# Side-chain changes in a minibinder against a Saccharothrix anti-sigma factor antagonist

The starting design was a 65-residue helical minibinder, modelled against an anti-sigma factor antagonist from Saccharothrix.

Target: MAEQPDVERALSLETTETDGVVVVAVVGEVDMATSPPVRAEVSRRLDARPAALVLDLRRVVFFGTTGISMLVEAEHHARRLGVPLGIAANQACVLRPLAATEVDTLLTVRPDPAAAIEAVLPESQ

Starting binder: SPPTKEDLVYAVLPLVDYALAEGRSLTKEELREVLKKYAPGLAGVDIDKAHELFNKLYEEYEEQR

Modelled complex:
């Protein structure tokens, strides 16, 4: 068994896939120390060209400046691949920095993952 | 070619982090000097707009901390 060092980072990820849509749920604090694994997971999932990717931030309790750049980078990456990207968030700690930078105008932000999926995929089933 | 709005955001974000770590805001002149030194490719940004964005973000994050 590998020995676990003192876990100082306060972030976890849970990725699920349903009907070709990947949802990456982020839990905890997004800052310079914790954003690299989020960036890596989002990049890896986008590179597989899913039908869409949703980054679920509803359980984020701190959204530092690195989170803003992370979302811009993810949007650019997604657009380069033709993959729709949605952001699920409903709390002030995420929404206010995005509004202050107007980055929210570059993104598809909805209150929950289902709304984000609906917004980025034309559902004709 | 002039800097875009995204260039402005990218230039300002690290400066907000720096200011929060120092526990104090930055003046417009301090912002200009830091941009010139650490992001010379963005030295052409409108410093008034950069400082305005900086203040909005600094206030937002200071309120959360």
């Amino acid at each position: 068994m590998a020995e676990q060092p003192d876990v100082e980072r306060a972030l976890s990820l849970e990725t699920t896939e349903t009907d070709g849509v990947v949802v990456v749920a982020v839990v905890g604090e997004v800052d310079m120390a914790t954003s690299p694994p989020v960036r890596a997971e989002v990049s890896r999932r986008l590179d597989a060209r899913p039908a869409a990717l949703v980054l679920d931030l509803r359980r984020v309790v701190f959204f530092g400046t690195t989170g803003i750049s992370m979302l811009v980078e993810a949007e650019h990456h997604a657009r380069r691949l033709g993959v729709p990207l949605g952001i699920a968030a409903n709390q002030a700690c995420v929404l206010r920095p995005l509004a202050a930078t107007e980055v929210d105008t570059l993104l598809t932000v909805r209150p929950d993952p289902a709304a984000a999926i609906e917004a980025v995929l034309p559902e004709s089933q | 070619s002039p800097p875009t709005k995204e260039d402005l955001v990218y230039a300002v974000l690290p400066l907000v982090d720096y200011a929060l770590a120092e526990g104090r805001s930055l003046t417009k002149e301090e912002l200009r000097e830091v941009l010139k030194k650490y992001a010379p490719g963005l030295a052409g940004v409108d410093i008034d707009k950069a400082h305005e964005l900086f203040n909005k973000l600094y206030e937002e994050y200071e309120e959360q901390r």

The binder lay with its first and third helices against a largely helical surface. From helix 1, Val9, Tyr10, Leu13, Val16 and Asp17 covered the target's Thr65, Ile68, Ser69, Val72 and Thr101. From helix 3, Leu53, Leu57, Glu60 and Tyr61 met the target's Arg96, Pro97 and Thr101 and the stretch from Phe62 to Thr65.

All structures and outcomes here were computed, and none was confirmed by experiment. Each mutant was built on the current lead, the best design up to that point, and its changes were carried forward only if it outranked that lead.

## Tyr61Asp

Tyr61Asp left the binder's predicted hold on the target far looser than the starting design's. In helix 3, Tyr61 had rested against the target's Phe62, Phe63, Gly64, Thr65 and Pro97 and hydrogen-bonded to the Phe63 backbone. The mutant could not be placed reliably, probably because a short, charged side chain cannot replace that broad ring.

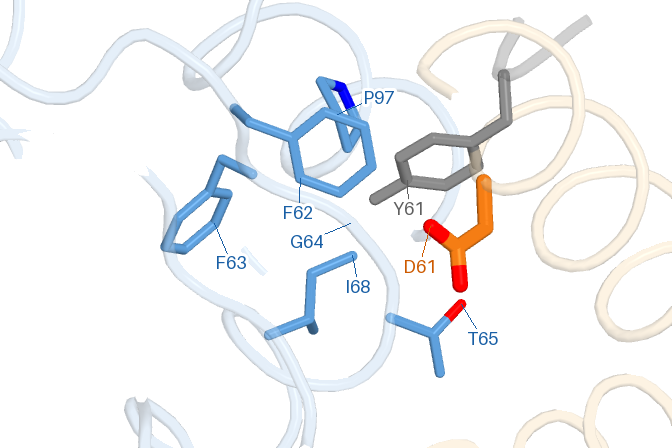
Tyr61Asp near the target's Phe62 to Thr65 and Pro97, with the old side chain gray, the new one orange and target residues blue. These views use one predicted model apiece and draw its polar contacts as dashes; the description keeps to bonds found in a majority of the models.

## Leu13Lys/Tyr61Val

Swapped into the current lead, Leu13Lys/Tyr61Val severely impaired predicted binding, and no dependable pose emerged. Leu13, in helix 1, had nestled among the target's Thr65, Ile68 and Ser69. Lysine brought charge to that spot while valine removed the ring at 61, and either could have been responsible.

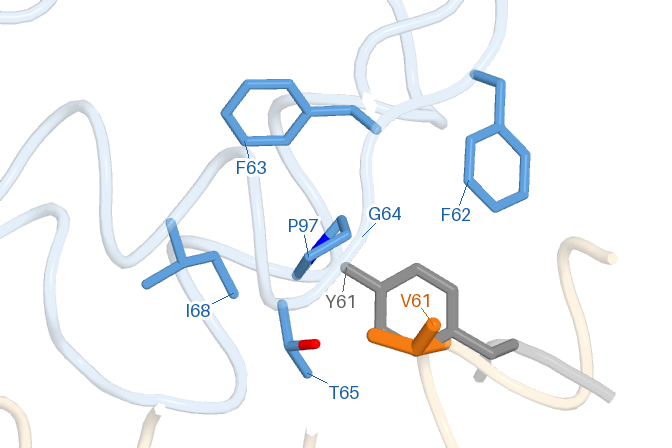
Tyr61Val beside the target's Phe62 to Thr65, Ile68 and Pro97.

## Tyr61Glu

The predictions placed Tyr61Glu far below the current lead. Glutamate reaches further than aspartate, yet the binder's position was again uncertain. Extra length apparently could not make an acid suit this uncharged patch.

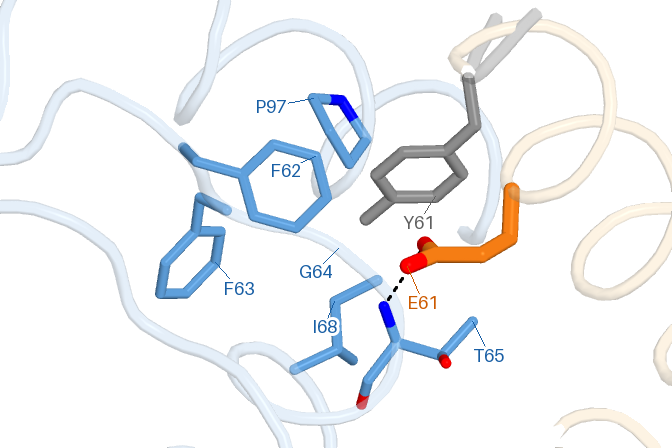
Tyr61Glu with the target's Phe62 to Thr65, Ile68 and Pro97.

## Glu6Asp/Leu13His

The computed verdict on Glu6Asp/Leu13His was an impaired binder. In helix 1, Asp6 kept the hydrogen bond to the target's His76, and packed against it and Val72 instead of Leu106. His13 hydrogen-bonded to the target's Thr65 and Ser69 but lost Ile68. The new polar bonds may have been a poor trade for nonpolar packing, although the two changes were not separated.

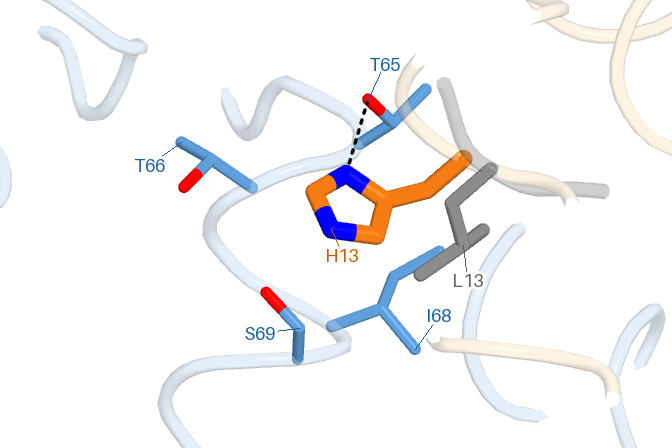
Leu13His among the target's Thr65, Thr66, Ile68 and Ser69.

## Val16His/Tyr61Ile/Glu63Gln

Against the target, Val16His/Tyr61Ile/Glu63Gln was predicted to perform far worse than the current lead. The binder's Val16 had leaned on the target's Thr65, while its Glu63 only grazed Arg96. With no trustworthy pose to inspect, the loss of Tyr61 was the likeliest cause, judging by the earlier single changes.

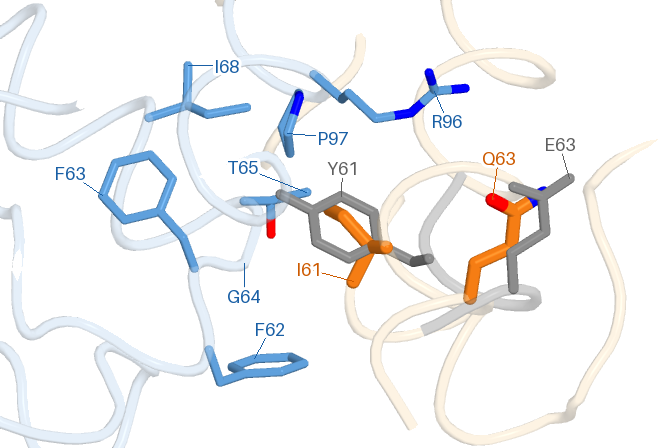
Tyr61Ile and Glu63Gln near the target's Phe62 to Thr65, Arg96 and Pro97.

## Tyr10Phe/Gln64Met

For Tyr10Phe/Gln64Met, predicted binding was higher, and this mutant became the current lead. Phe10 kept tyrosine's contact with the target's Val72 and added Ser69. At the end of helix 3, Gln64 had only brushed the target's Phe62 and Cys93, whereas Met64 settled against Cys93 and Pro97. The binder's Tyr61 also gained hydrogen bonds to the target's backbone at Gly64 and Thr65. Both changes offered more nonpolar surface, which plausibly helped, but neither could be credited alone.

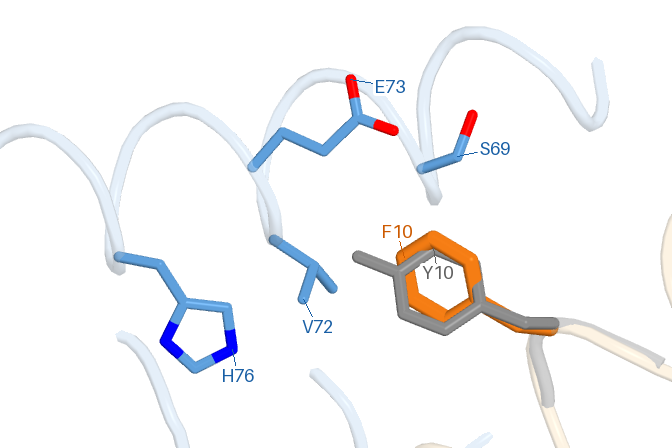
Tyr10Phe beside the target's Ser69, Val72, Glu73 and His76.

## Glu60Val

Glu60Val tightened the predicted hold and was carried forward into a new lead. Glu60 had packed against the target's Arg96, without the salt bridge seen in the starting design. Val60 reached both Arg96 and Pro97, suggesting that a compact nonpolar group suited the proline ring and arginine's hydrocarbon stem. The gain came even though the binder's Tyr61 stopped packing on Phe62 and Phe63, and its Met64 left Pro97.

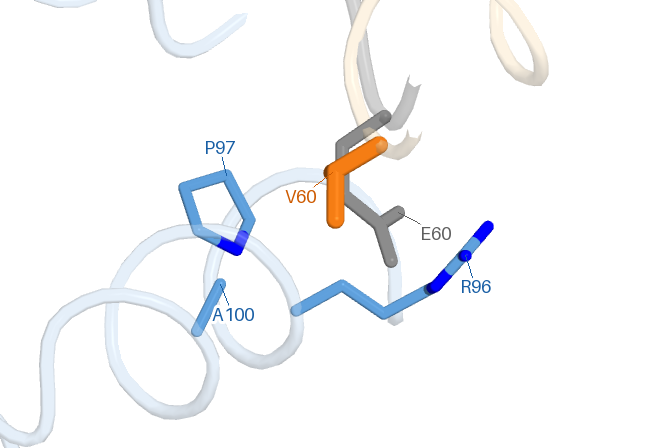
Glu60Val next to the target's Arg96, Pro97 and Ala100.

## Lys5Glu/Asp17Gly/Val60Leu

Introduced into the current lead, Lys5Glu/Asp17Gly/Val60Leu sharply reduced predicted binding. Reversing the charge at 5 removed a salt bridge to the target's Glu102. Gly17 offered the target's Thr65 only a backbone hydrogen bond, and Leu60 left Arg96 and Pro97 to skim Ala100. The binder shifted, with Leu57 and Met64 also losing packing, so no single change could be blamed.

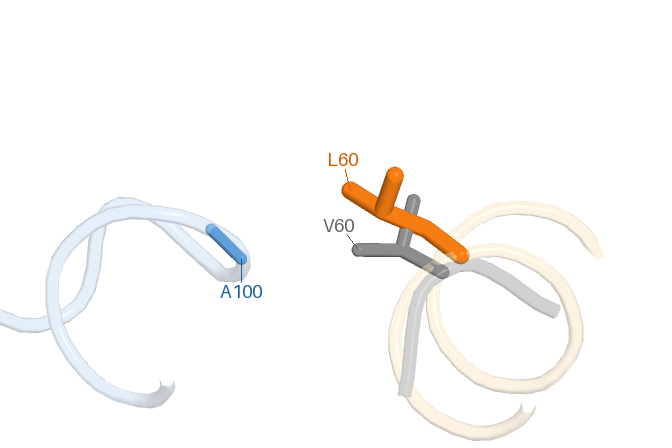
Val60Leu near the target's Ala100, with the old binder laid onto the new pose.

## Phe10Gln/Leu57Val/Val60Ala

Phe10Gln/Leu57Val/Val60Ala ranked below the current lead in the calculations. Gln10 hydrogen-bonded to the target's Ser69 and kept Val72, but lost Glu73. Leu57 had spanned the target's Ile68, Pro97 and Thr101, while Val57 reached only Ala100, which Ala60 hardly touched. The smaller side chains probably left helix 3 underpacked, even though Met64 regained the target's Pro97.

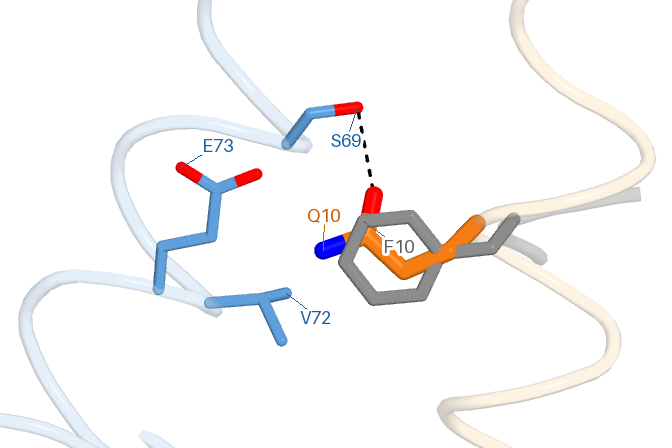
Phe10Gln alongside the target's Ser69, Val72 and Glu73.

## Val9Arg

Val9Arg was judged a weaker binder in the modelling. Val9, in helix 1, had packed on the target's Thr101. Arginine hydrogen-bonded to that residue's backbone and lay against Val103, while the binder's Phe10 lost Glu73. The new bond presumably did not repay the cost of bringing a charge onto a largely nonpolar surface.

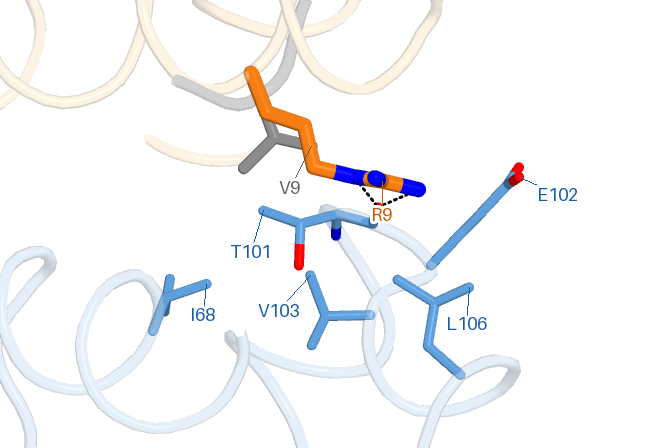
Val9Arg with the target's Ile68, Thr101, Glu102, Val103 and Leu106.

## Tyr61Arg

Tyr61Arg fared far worse than the current lead in the predictions, with no reliable placement on the target. Tyr61 had been hydrogen-bonding to the target's backbone from Phe63 to Thr65. Arginine can donate such bonds too, but its flexible, charged chain seemed no substitute for a rigid phenol ring.

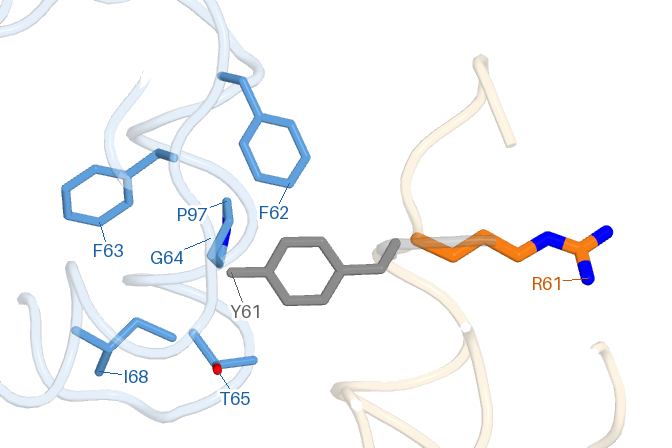
Tyr61Arg, laid onto the earlier design's pose, near the target's Phe62 to Thr65 and Pro97.

## Leu13Ile/Leu57Ala/Tyr61His

For Leu13Ile/Leu57Ala/Tyr61His, expected binding was much lower. Ile13 lost the target's Thr65, and Ala57 retained just a glancing contact with Thr101. His61 preserved tyrosine's packing and its bond to the target's Phe63 backbone, but not the bonds to Gly64 and Thr65. A new salt bridge from the binder's Glu6 to the target's Arg79 apparently could not offset these combined losses.

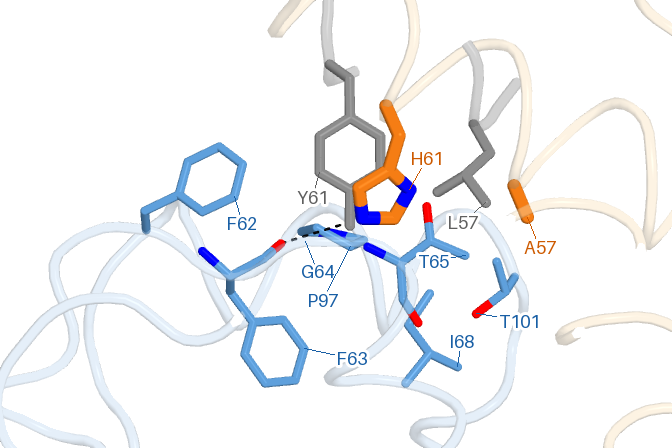
Tyr61His and Leu57Ala facing the target's Phe62 to Thr65, Ile68, Pro97 and Thr101.

## Arg24Lys/Tyr61Val

Arg24Lys/Tyr61Val greatly loosened the modelled grip on the target. Position 24, in a binder loop, made no lasting contact with either side chain. Val61 scarcely reached the target's Gly64 and Thr65 and lost the backbone hydrogen bonds, making it the more probable cause.

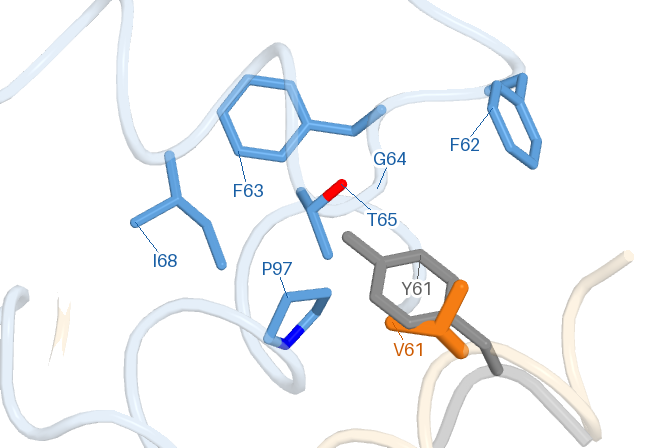
Tyr61Val opposite the target's Phe62 to Thr65, Ile68 and Pro97.

## Ser25Thr/Asp46Asn/Asn55Ser

Placed in the current lead, Ser25Thr/Asp46Asn/Asn55Ser left predicted binding about the same and was not kept. Positions 25 and 46 lay in binder loops and 55 in helix 3. None engaged the target steadily before or after, consistent with these mild polar changes having little effect.

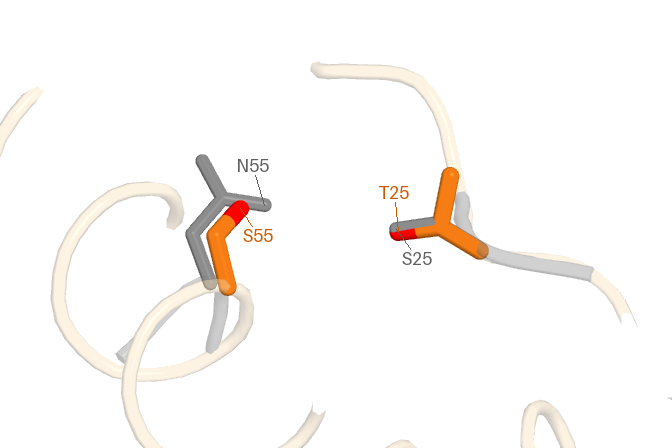
Ser25Thr and Asn55Ser, with no target residue close enough to be drawn.

## Leu13Val

The calculations put Leu13Val far below the current lead. Valine kept the target's Thr65 but no longer reached Ile68 or Ser69. Because this change came alone, it suggested that being nonpolar was not enough here and that leucine's reach and shape mattered.

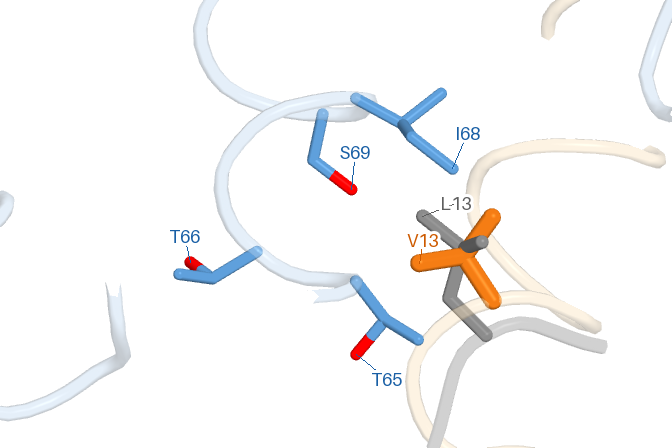
Leu13Val by the target's Thr65, Thr66, Ile68 and Ser69.

## Pro14Val/Tyr58Phe/Arg65Gln

The predicted verdict on Pro14Val/Tyr58Phe/Arg65Gln was an improved binder, and it became the current lead. None of these positions, in helix 1, helix 3 and the binder's tail, touched the target consistently before or after. Elsewhere, the binder's Lys49 gained a salt bridge to the target's Glu102, though its Glu52 also approached that like charge. The binder's Glu6 traded its His76 bond for packing on Val72, and its Leu53 left Thr101.

These mixed shifts did not clearly explain the gain. Removing a proline may have steadied helix 1, but that change was never tested alone.

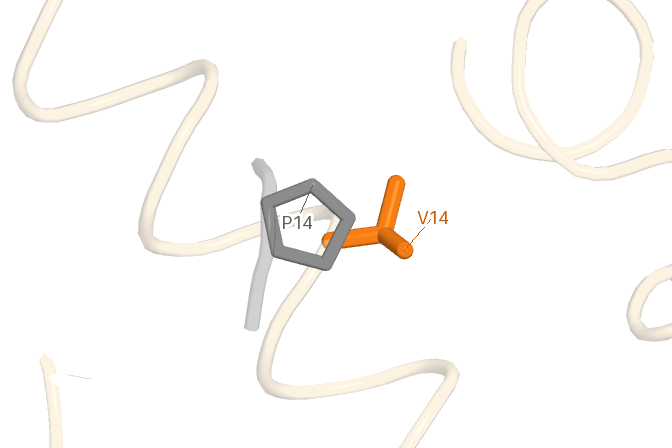
Pro14Val, with no target residue near enough to be shown.

## Lys56Leu/Tyr61Phe

Lys56Leu/Tyr61Phe was computed to perform much worse than the current lead. In helix 3, Leu56 packed on the target's Ala100 as lysine had. Phe61 kept the ring's packing and added the target's Ile68, but the backbone hydrogen bonds vanished, and the binder's Asp17 lost the target's Thr65. This pointed to tyrosine's hydroxyl as important, although Lys56Leu could have contributed.

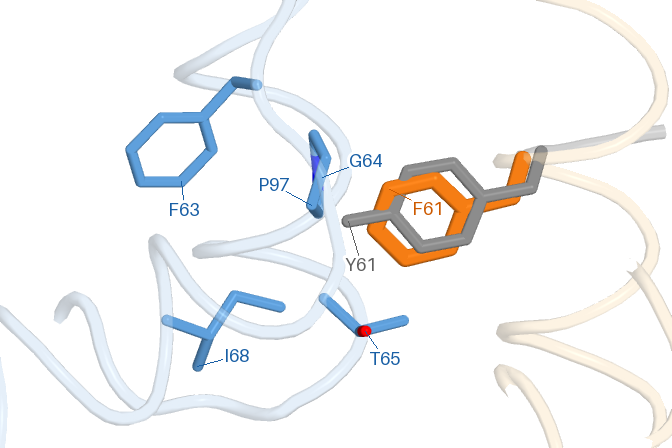
Tyr61Phe against the target's Phe63 to Thr65, Ile68 and Pro97.

## Asp17Met/Lys49Leu

With Asp17Met/Lys49Leu, predicted binding fell steeply. Met17 gave up the hydrogen bond to the target's Thr65 and spread over Thr65, Ile68, Ser69 and Thr101 as the binder shifted. Leu49 lost the salt bridge to the target's Glu102, and the binder's Leu53 and Lys56 lost packing. The removed polar links had probably helped to position the helices.

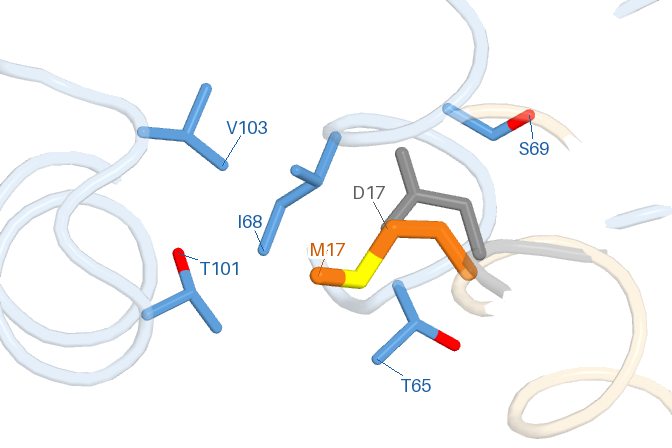
Asp17Met near the target's Thr65, Ile68, Ser69, Thr101 and Val103, with the old binder laid onto the new pose.

## Val9Asp/Leu57Met

Val9Asp/Leu57Met left the expected hold far weaker, and the complex could not be modelled with confidence. In the current lead, Val9 packed on the target's Val103, and Leu57 on Ile68, Pro97, Ala100 and Thr101. A charge at 9 may again have been unwelcome, but methionine's different shape could also have mattered.

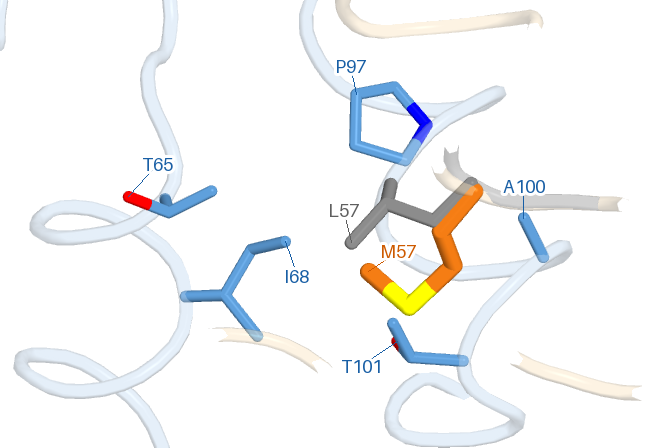
Leu57Met, laid onto the earlier design's pose, near the target's Thr65, Ile68, Pro97, Ala100 and Thr101.

## The final design

The best design carried Tyr10Phe/Pro14Val/Tyr58Phe/Glu60Val/Gln64Met/Arg65Gln. It was predicted to bind far better than the starting design, through a confidently modelled interface.

Final binder: SPPTKEDLVFAVLVLVDYALAEGRSLTKEELREVLKKYAPGLAGVDIDKAHELFNKLFEVYEEMQ

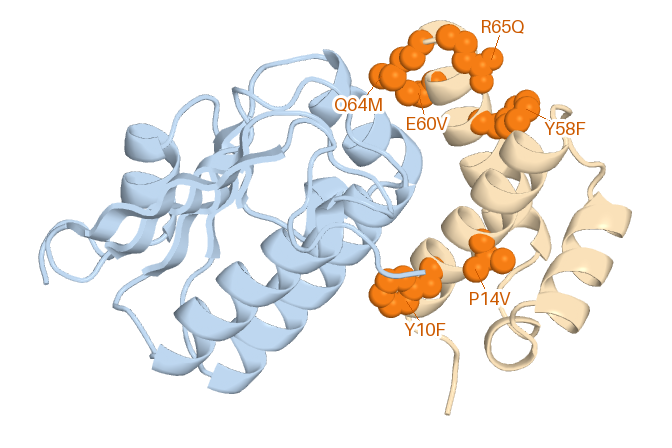
The whole final complex, with the target pale blue, the binder pale orange and side chains that differ from the start as orange spheres.

## What this target wants from a binder

The predictions favored a nonpolar contact surface held by well-placed polar groups. At binder position 61 they favored tyrosine, whose ring covered the target's Gly64, Thr65 and Pro97 and whose hydroxyl could bond to the backbone. Every mutant lacking it ranked far lower. Leucine was preferred at 13, against the target's Thr65, Ile68 and Ser69, and a compact valine at both 9, by Val103, and 60, on Arg96 and Pro97.

With evidence only from combined changes, the predictions also favored Phe10 on the target's Ser69 and Val72, Leu57 between Ile68 and Ala100, and Met64 on Cys93. The same caution applied to Asp17, bonded to the target's Thr65, and to a lysine near its Glu102.

The changes to avoid were charges at binder positions 9 and 61, shorter side chains at 13 and probably 57, and new hydrogen bonds bought at the expense of existing packing. Positions outside the interface still deserved attention, since one set of changes there improved predicted binding.